Designing a minibinder against a peptidase C39-like domain

The chemical problem at this site was one of mixed character. Hydrophobic side chains lay close to lysines and arginines, so a binder had to cover a greasy surface while accommodating the positive charge beside it.

The target was a peptidase C39-like domain-containing protein from Enterobacterales: MEKIQASLLAPAKQGELDSLCGLYSVINTLYWFYGQKVRRKPLFRALVHHLSQHSSIADYLTNGMESPQIDCLLHFLQTSRYKRYPITVYCPFLTQPNVSTKAILAQCQEWLEHNHGVILLGDQYHWSVVTHIDDDWLCFFDSGSRKHIHRHRWSLRHQQGKYQLFKDAIYFIGQGKQP

The starting design was a 65-residue minibinder: MISEEDKVVDEIIDELWEEAKEAIEKYGNNPPDKYKKILGFLNFYRTDGEDFKSEEELIEIIRKS

Predicted starting complex, target first:
């Protein structure tokens, strides 16, 4: 049931010191779908250039990235020369006022099982790319050290020892070409 | 010929490189976290995300530049 794409791919890795995981997660999303057709350094440079039009890169390095910056980068991919690598972007939980943590994870799992897609997921510490969810684990294609994080480590509520889910930081991203 | 996009990015990278070099000169091998974040960014740029250097190795590369 696991998507077997990663045997030929390694994600772009941030260093131990890196704070731009949102940027790398966007790169890794596109790389997951299109592989080596996507030249990572030109993409990195294009994304940096696009971000620099809105604020200094040093500010993003200091403060990290939030959903508006992720929205900005995803829109750039869809409207620039990178539209040749089409993606679809859907944020399902923005309009679900009473959804539980369990329901969010179940919907994420169902979507990944029925679609050629990934989930771009932000929490209070990190942006990452989720490629698979099973009954126990979320599985990552990650610029940092994440490989598998247990399903019960996630919560909509701020709780010590848990990764917090934010409804506006869960992006269902699909490959734009379909059979 | 270098595109305008490439010129802007090169200037950003050069500015961050100089900032990192100044921090290494001031703080040695243990710069504040702000500068460690800059080092991580520069590491990806140098290596295209494929052959990351350790923090210590990258500091030495920058120091020698």
């Amino acid at each position: 049931m696991e998507k077997i794409q990663a045997s030929l791919l390694a994600p772009a890795k941030q260093g131990e010191l890196d704070s731009l995981c949102g940027l790398y997660s966007v790169i890794n999303t596109l790389y997951w779908f299109y592989g080596q057709k996507v030249r990572r350094k030109p993409l990195f440079r294009a994304l940096v250039h696009h971000l620099s039009q809105h604020s200094s890169i040093a500010d993003y390095l200091t403060n990290g990235m939030e959903s508006p910056q992720i929205d900005c980068l995803l829109h750039f991919l869809q409207t620039s020369r990178y539209k040749r690598y089409p993606i679809t972007v859907y944020c399902p939980f923005l309009t679900q006022p009473n959804v539980s943590t369990k329901a969010i994870l179940a919907q994420c799992q169902e979507w990944l099982e029925h679609n050629h897609g990934v989930i771009l997921l932000g929490d209070q510490y990190h942006w990452s790319v989720v490629t698979h969810i099973d009954d126990d684990w979320l599985c990552f294609f990650d610029s940092g050290s994440r490989k598998h994080i247990h399903r019960h480590r996630w919560s909509l509520r701020h709780q010590q020892g848990k990764y917090q889910l934010f409804k506006d930081a869960i992006y269902f991203i699909g490959q734009g070409k379909q059979p | 010929m270098i595109s305008e996009e490439d010129k802007v990015v090169d200037e950003i990278i050069d500015e961050l490189w100089e900032e990192a070099k100044e921090a290494i000169e001031k703080y040695g091998n243990n710069p504040p976290d702000k500068y460690k974040k800059i080092l991580g960014f520069l590491n990806f740029y140098r290596t295209d995300g494929e052959d990351f250097k350790s923090e210590e190795e990258l500091i030495e590369i920058i120091r020698k530049s």

All structures and binding outcomes here were predicted from computer models, and none was measured.

At the start, the binder's first helix lay against target R45, H49 and I57. Its second helix set F41 and F44 against a hydrophobic patch centred on the target's own F44, and the following loop reached target K13 and R40. Every mutation below was in the binder, and each variant was compared with the working design, the best one up to that point.

1. My read on Y45N with D48G was a probable gain in affinity. At the end of helix 2, the smaller N45 kept the tyrosine's hydrogen bond to target R45 and its packing on target F44. Loop residue 48 traded packing on target K41 for a backbone hydrogen bond to target R40. Binder R46 and G49 also gained backbone hydrogen bonds, although binder K37 lost its bond to target T62. Glycine's flexibility may have let the loop settle closer. Both mutations were carried forward.

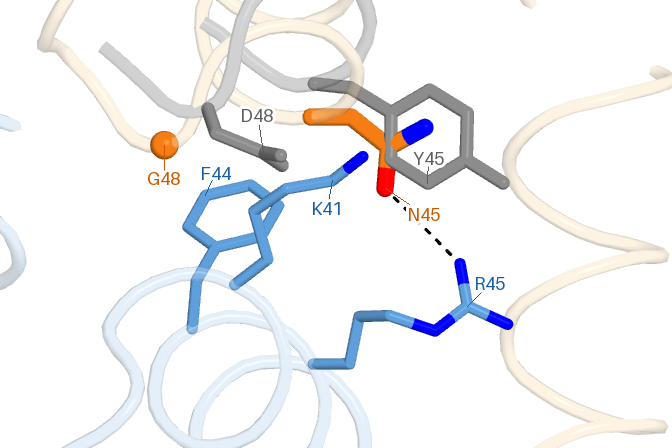
Y45N and D48G are shown near target K41, F44 and R45, with old side chains gray, new ones orange and target residues blue. Each close-up shows one of several predicted models, with close polar atoms joined by dashes; only those that persist from model to model count as bonds in the text.

2. I12F with F44R was a large predicted loss for binding, and no reliable pose emerged. In helix 1, I12 had rested on target I57, while binder F44 had lain among target A12, K13, Y24, I27 and F44. Burying arginine's charge there was plausibly costly, though the bulkier F12 could also have contributed.

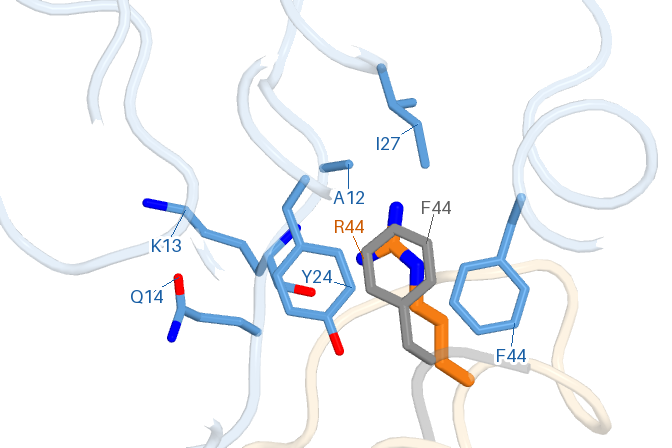
F44R is laid onto the earlier design's pose, near target A12, Y24, I27 and F44.

3. The R46L variant was modelled as a better binder than the working design, and the mutation was kept. The contacts did not explain this, since a backbone hydrogen bond to target K41 gave way to a glancing touch. Removing a positive charge near a basic surface may have helped.

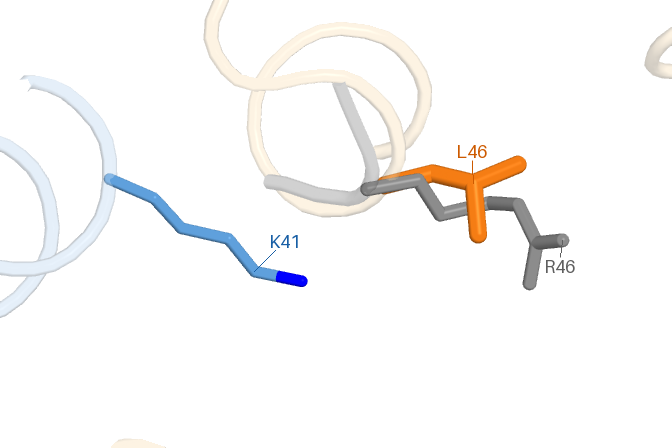
R46L is shown beside target K41.

4. Together, I13V, K37N and F44Y were predicted to improve binding. V13 only brushed target R45. In helix 2, residue 37 exchanged a hydrogen bond to target S19 for packing there and a bond to the target L61 backbone. Y44 preserved most of the aromatic packing, and binder V9 now reached target V48. All three joined the working design, with none separately earning the credit.

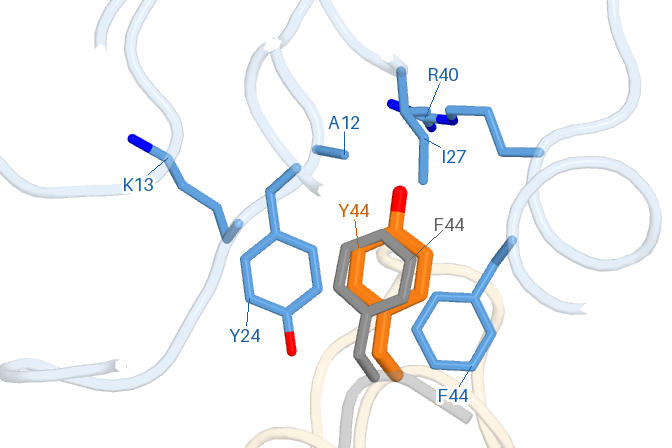
F44Y is shown among target A12, Y24, I27 and F44.

5. For Y44S, the computed verdict was weaker binding. Serine formed a hydrogen bond to target Y24 but no longer reached target A12 or I27, and binder L16 and N45 lost packing too. The new bond apparently could not replace a ring that filled the space, so tyrosine stayed.

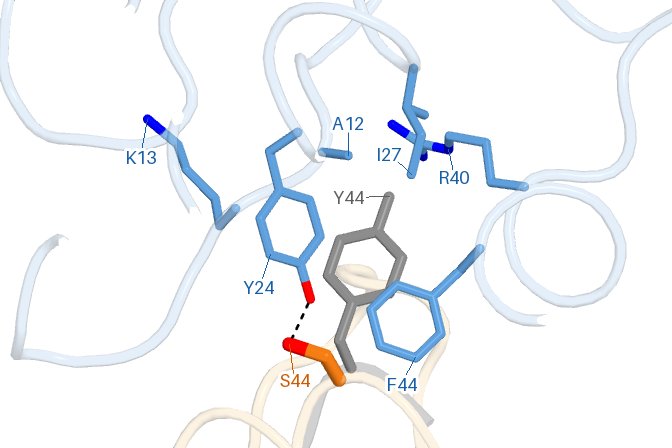
Y44S is shown among target A12, Y24, I27 and F44.

6. The binder carrying V9K showed a steep loss of predicted affinity and could not be placed with confidence. Valine, in helix 1, had nestled against target R45, V48 and H49. A long, positive side chain was probably a poor match for a snug site beside an arginine.

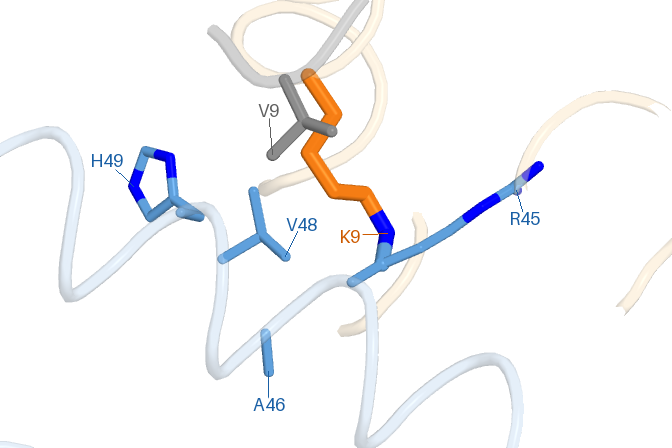
V9K is shown near target R45, V48 and H49.

7. I read V9N as a probable large drop in affinity. Asparagine hydrogen-bonded to the target R45 backbone and still touched target V48, but lost target H49, while binder L16 came away from target L61. Because asparagine is close to valine in size, the result suggested that this position needed hydrophobic character. V9 remained.

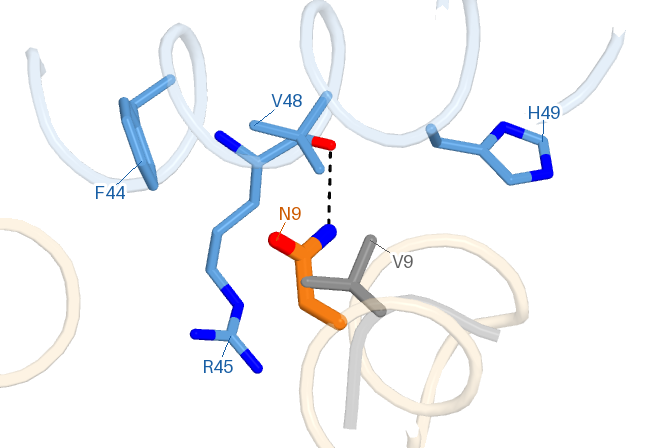
V9N is shown near target R45, V48 and H49.

8. F41H was a major loss for modelled binding. In helix 2, phenylalanine had spanned target L20, F44, V48 and I57. Histidine found a hydrogen bond to target Y60 but gave up L20 and I57, and binder D6, V9 and N45 also lost contacts. A smaller, polar ring seemed ill suited to this hydrophobic centre.

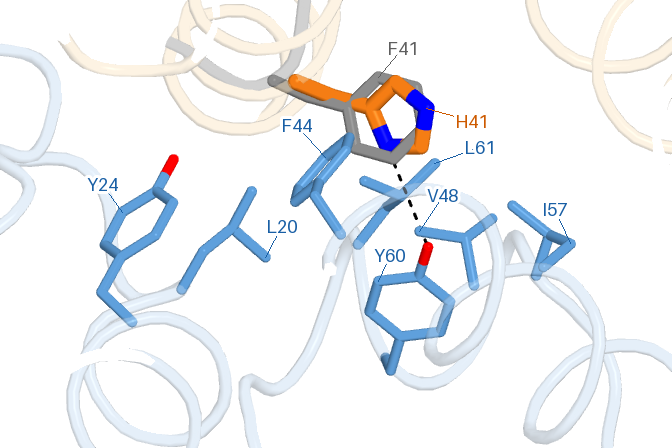
F41H is shown among target L20, F44, V48, I57 and Y60.

9. The variant with V13W and N37T was predicted to be a much worse binder. Tryptophan made no lasting target contact. T37 packed against target D18, S19 and L61, with its hydrogen bond moving from the L61 backbone to that of S19, and binder F41 lost touch with target I57. Either mutation might have disturbed the seating of the helices, and neither was kept.

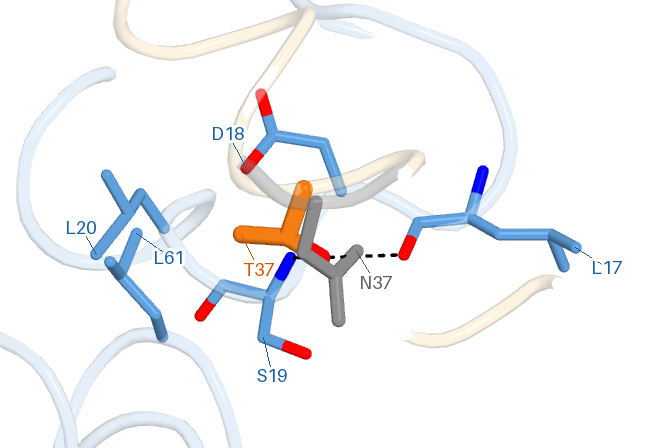
N37T is shown near target D18, S19 and L61.

10. V9F with N37Y was expected to leave a far poorer binder, and no dependable pose was found. Large rings replaced the valine against target V48 and H49 and the asparagine beside target S19 and L61. Crowding was a reasonable guess, but it could not be assigned to one position.

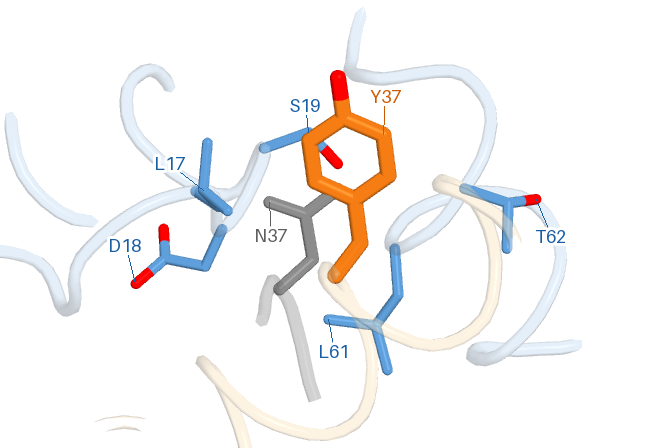
N37Y is shown near target S19, L61 and T62.

11. With V8A and L46Y, predicted binding held steady. Alanine in helix 1 retained only a light touch on target H49, and tyrosine grazed target K41 much as leucine had. Binder N45 lost a backbone hydrogen bond to that lysine. Both mutated positions seemed peripheral, and the working design stood.

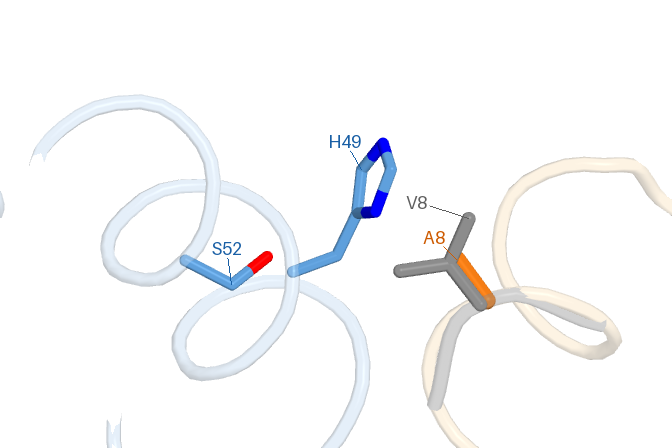
V8A is shown near target H49 and S52.

12. The binder carrying N37K, F41Y and F52M suffered a severe loss of computed affinity, leaving its pose uncertain. The mutations altered the contact with target S19 and L61, the hydrophobic centre, and the loop's packing on target K13 and Q14. Lysine had been accommodated at 37 earlier, so I suspected a buried hydroxyl at 41 or the missing ring at 52, though neither was tested alone.

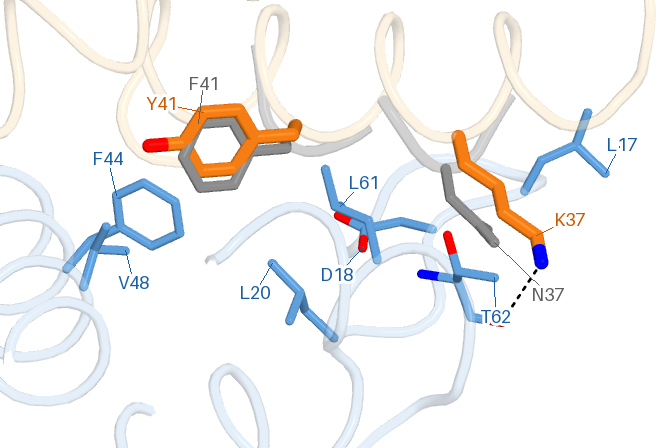
F41Y and N37K are shown near target L20, F44, V48 and L61.

13. My reading of G40K, N45Y and G49Q was that affinity probably fell sharply. Binder K40, in helix 2, gained a hydrogen bond to the target L17 backbone. Y45 kept the bond to target R45 but lost the backbone bond to target K41, and Q49 only skimmed the surface. Since tyrosine had occupied 45 originally, replacing the glycines may have cost needed room or flexibility.

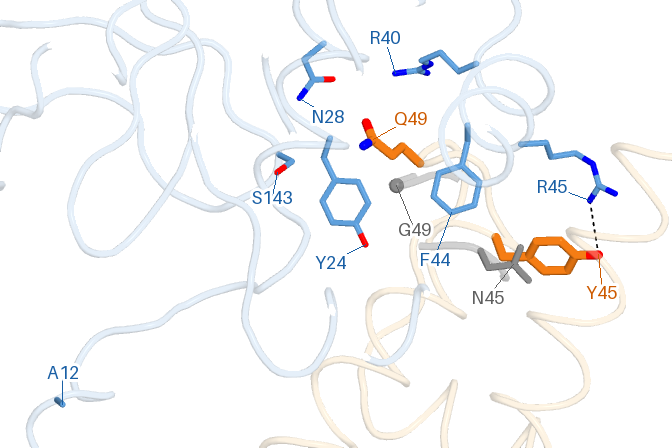
N45Y and G49Q are shown near target Y24, N28, R40, F44 and R45.

14. E5L with D6A was a heavy predicted loss for binding. Near the start of helix 1, leucine still packed on target H49 but gave up the salt bridge to target R81. Alanine lost the salt bridge and backbone hydrogen bond to target R45. These acids had likely helped anchor the helix to the arginines, and both were retained.

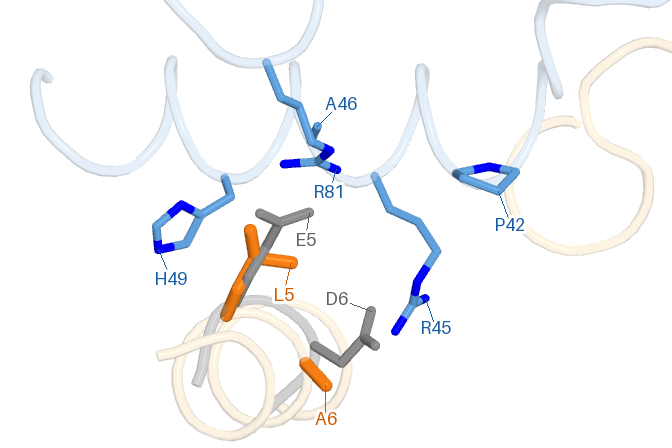
E5L and D6A are shown near target R45, A46, H49 and R81.

15. The N37P and F41M variant was modelled as about as good a binder as the working design. Proline packed on target S19 and L61 without the hydrogen bond. Methionine covered target L20, F44 and V48, exchanging I57 for L61, and binder D33 and K36 picked up target L17. In this pairing, a flexible hydrophobic chain could apparently stand in for the ring. With no gain, neither mutation was adopted.

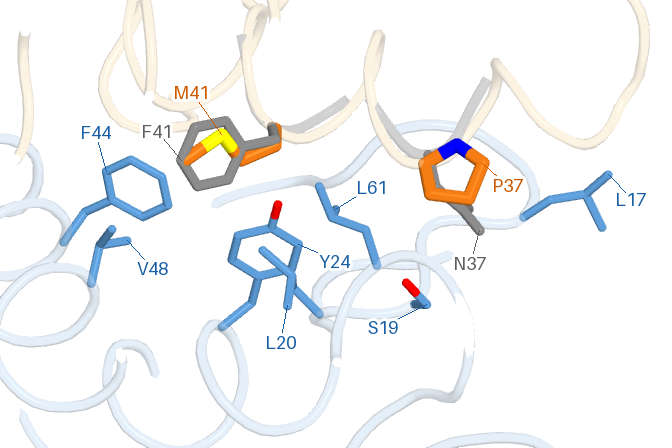
F41M and N37P are shown near target S19, L20, F44, V48 and L61.

16. V8M with N45E was predicted to make a poorer binder. Methionine packed on target H49 as valine had. Glutamate formed salt bridges with target K41 and R45 but lost the packing on target F44, and binder V9 slipped off target V48. The added charge pairing evidently did not make up for the rest.

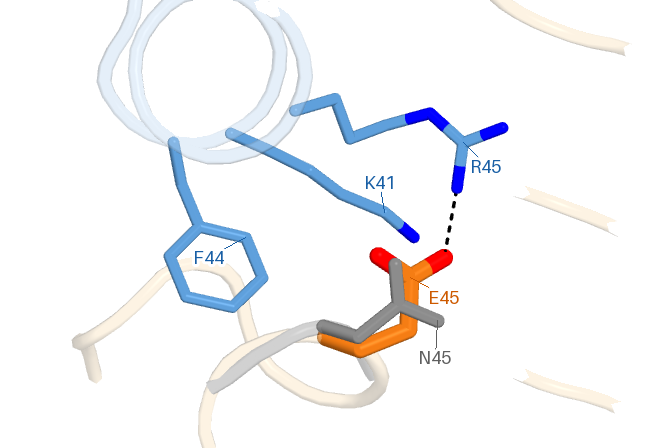
N45E is shown near target K41, F44 and R45.

17. For P31L with K34L, the computed verdict was improved binding. Loop residue 31 had no persistent target contact before or after. Early in helix 2, a lysine that had grazed target T62 became a leucine packed on target L61. This plausibly extended the hydrophobic interface, although an indirect effect of L31 remained possible. Both were carried forward.

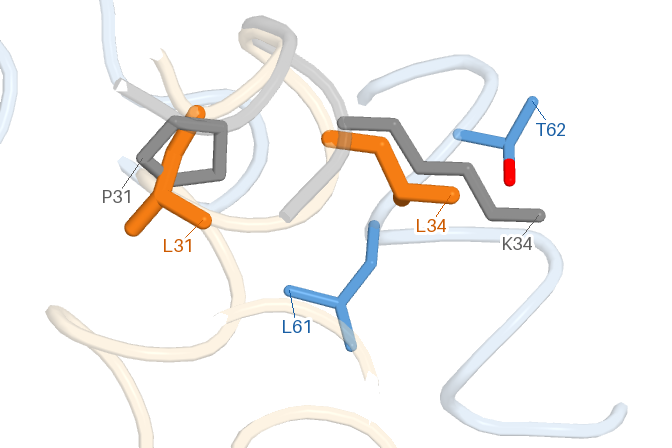
K34L and P31L are shown with target L61 and T62.

18. The binder carrying E5D showed a loss of predicted affinity. Aspartate kept the salt bridge to target R81 and the packing on target A46, but hydrogen-bonded to target H49 instead of packing on it. Binder D6 also lost its backbone bond to target R45. Glutamate's extra methylene seemed to provide useful reach and packing, so E5 stayed.

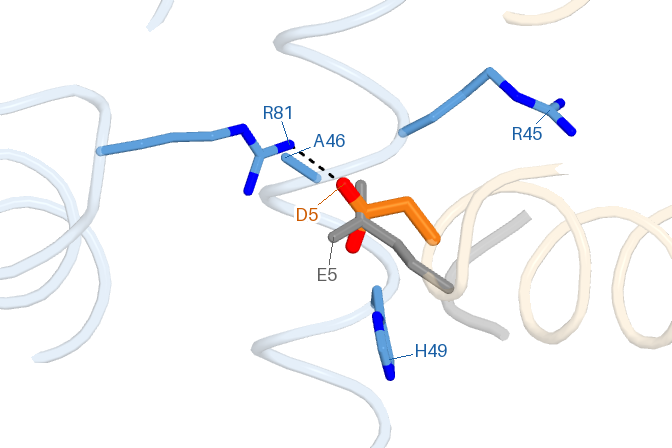
E5D is shown near target R45, A46, H49 and R81.

The best design overall was variant 17, which carried I13V, P31L, K34L, K37N, F44Y, Y45N, R46L and D48G. It had a confidently modelled interface and was predicted to bind far better than the start.

Its sequence was: MISEEDKVVDEIVDELWEEAKEAIEKYGNNLPDLYKNILGFLNYNLTGGEDFKSEEELIEIIRKS

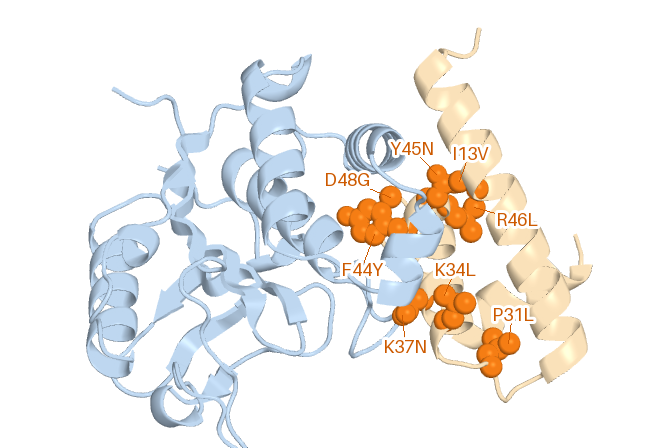
The final complex is shown with the target pale blue, the binder pale orange and the side chains that differ from the start as orange spheres.

For this target, the predictions favored a hydrophobic core with acidic edges. The core called for a compact hydrophobic residue at binder position 9, a large nonpolar one at 41 and an aromatic ring at 44, with I12, L16 and L34 covering target I57 and L61. Around it, binder E5 paired with target R81, D6 and D10 with target R45, and E50 with target R40. The favored design also had neutral amides at 37 and 45, glycines at 40, 48 and 49, and F52 against the target loop, though these were mostly tested in combination. The predictions argued against putting charged or strongly polar residues in the core, removing or shortening the acids early in helix 1, and trading hydrophobic packing for an extra hydrogen bond or salt bridge.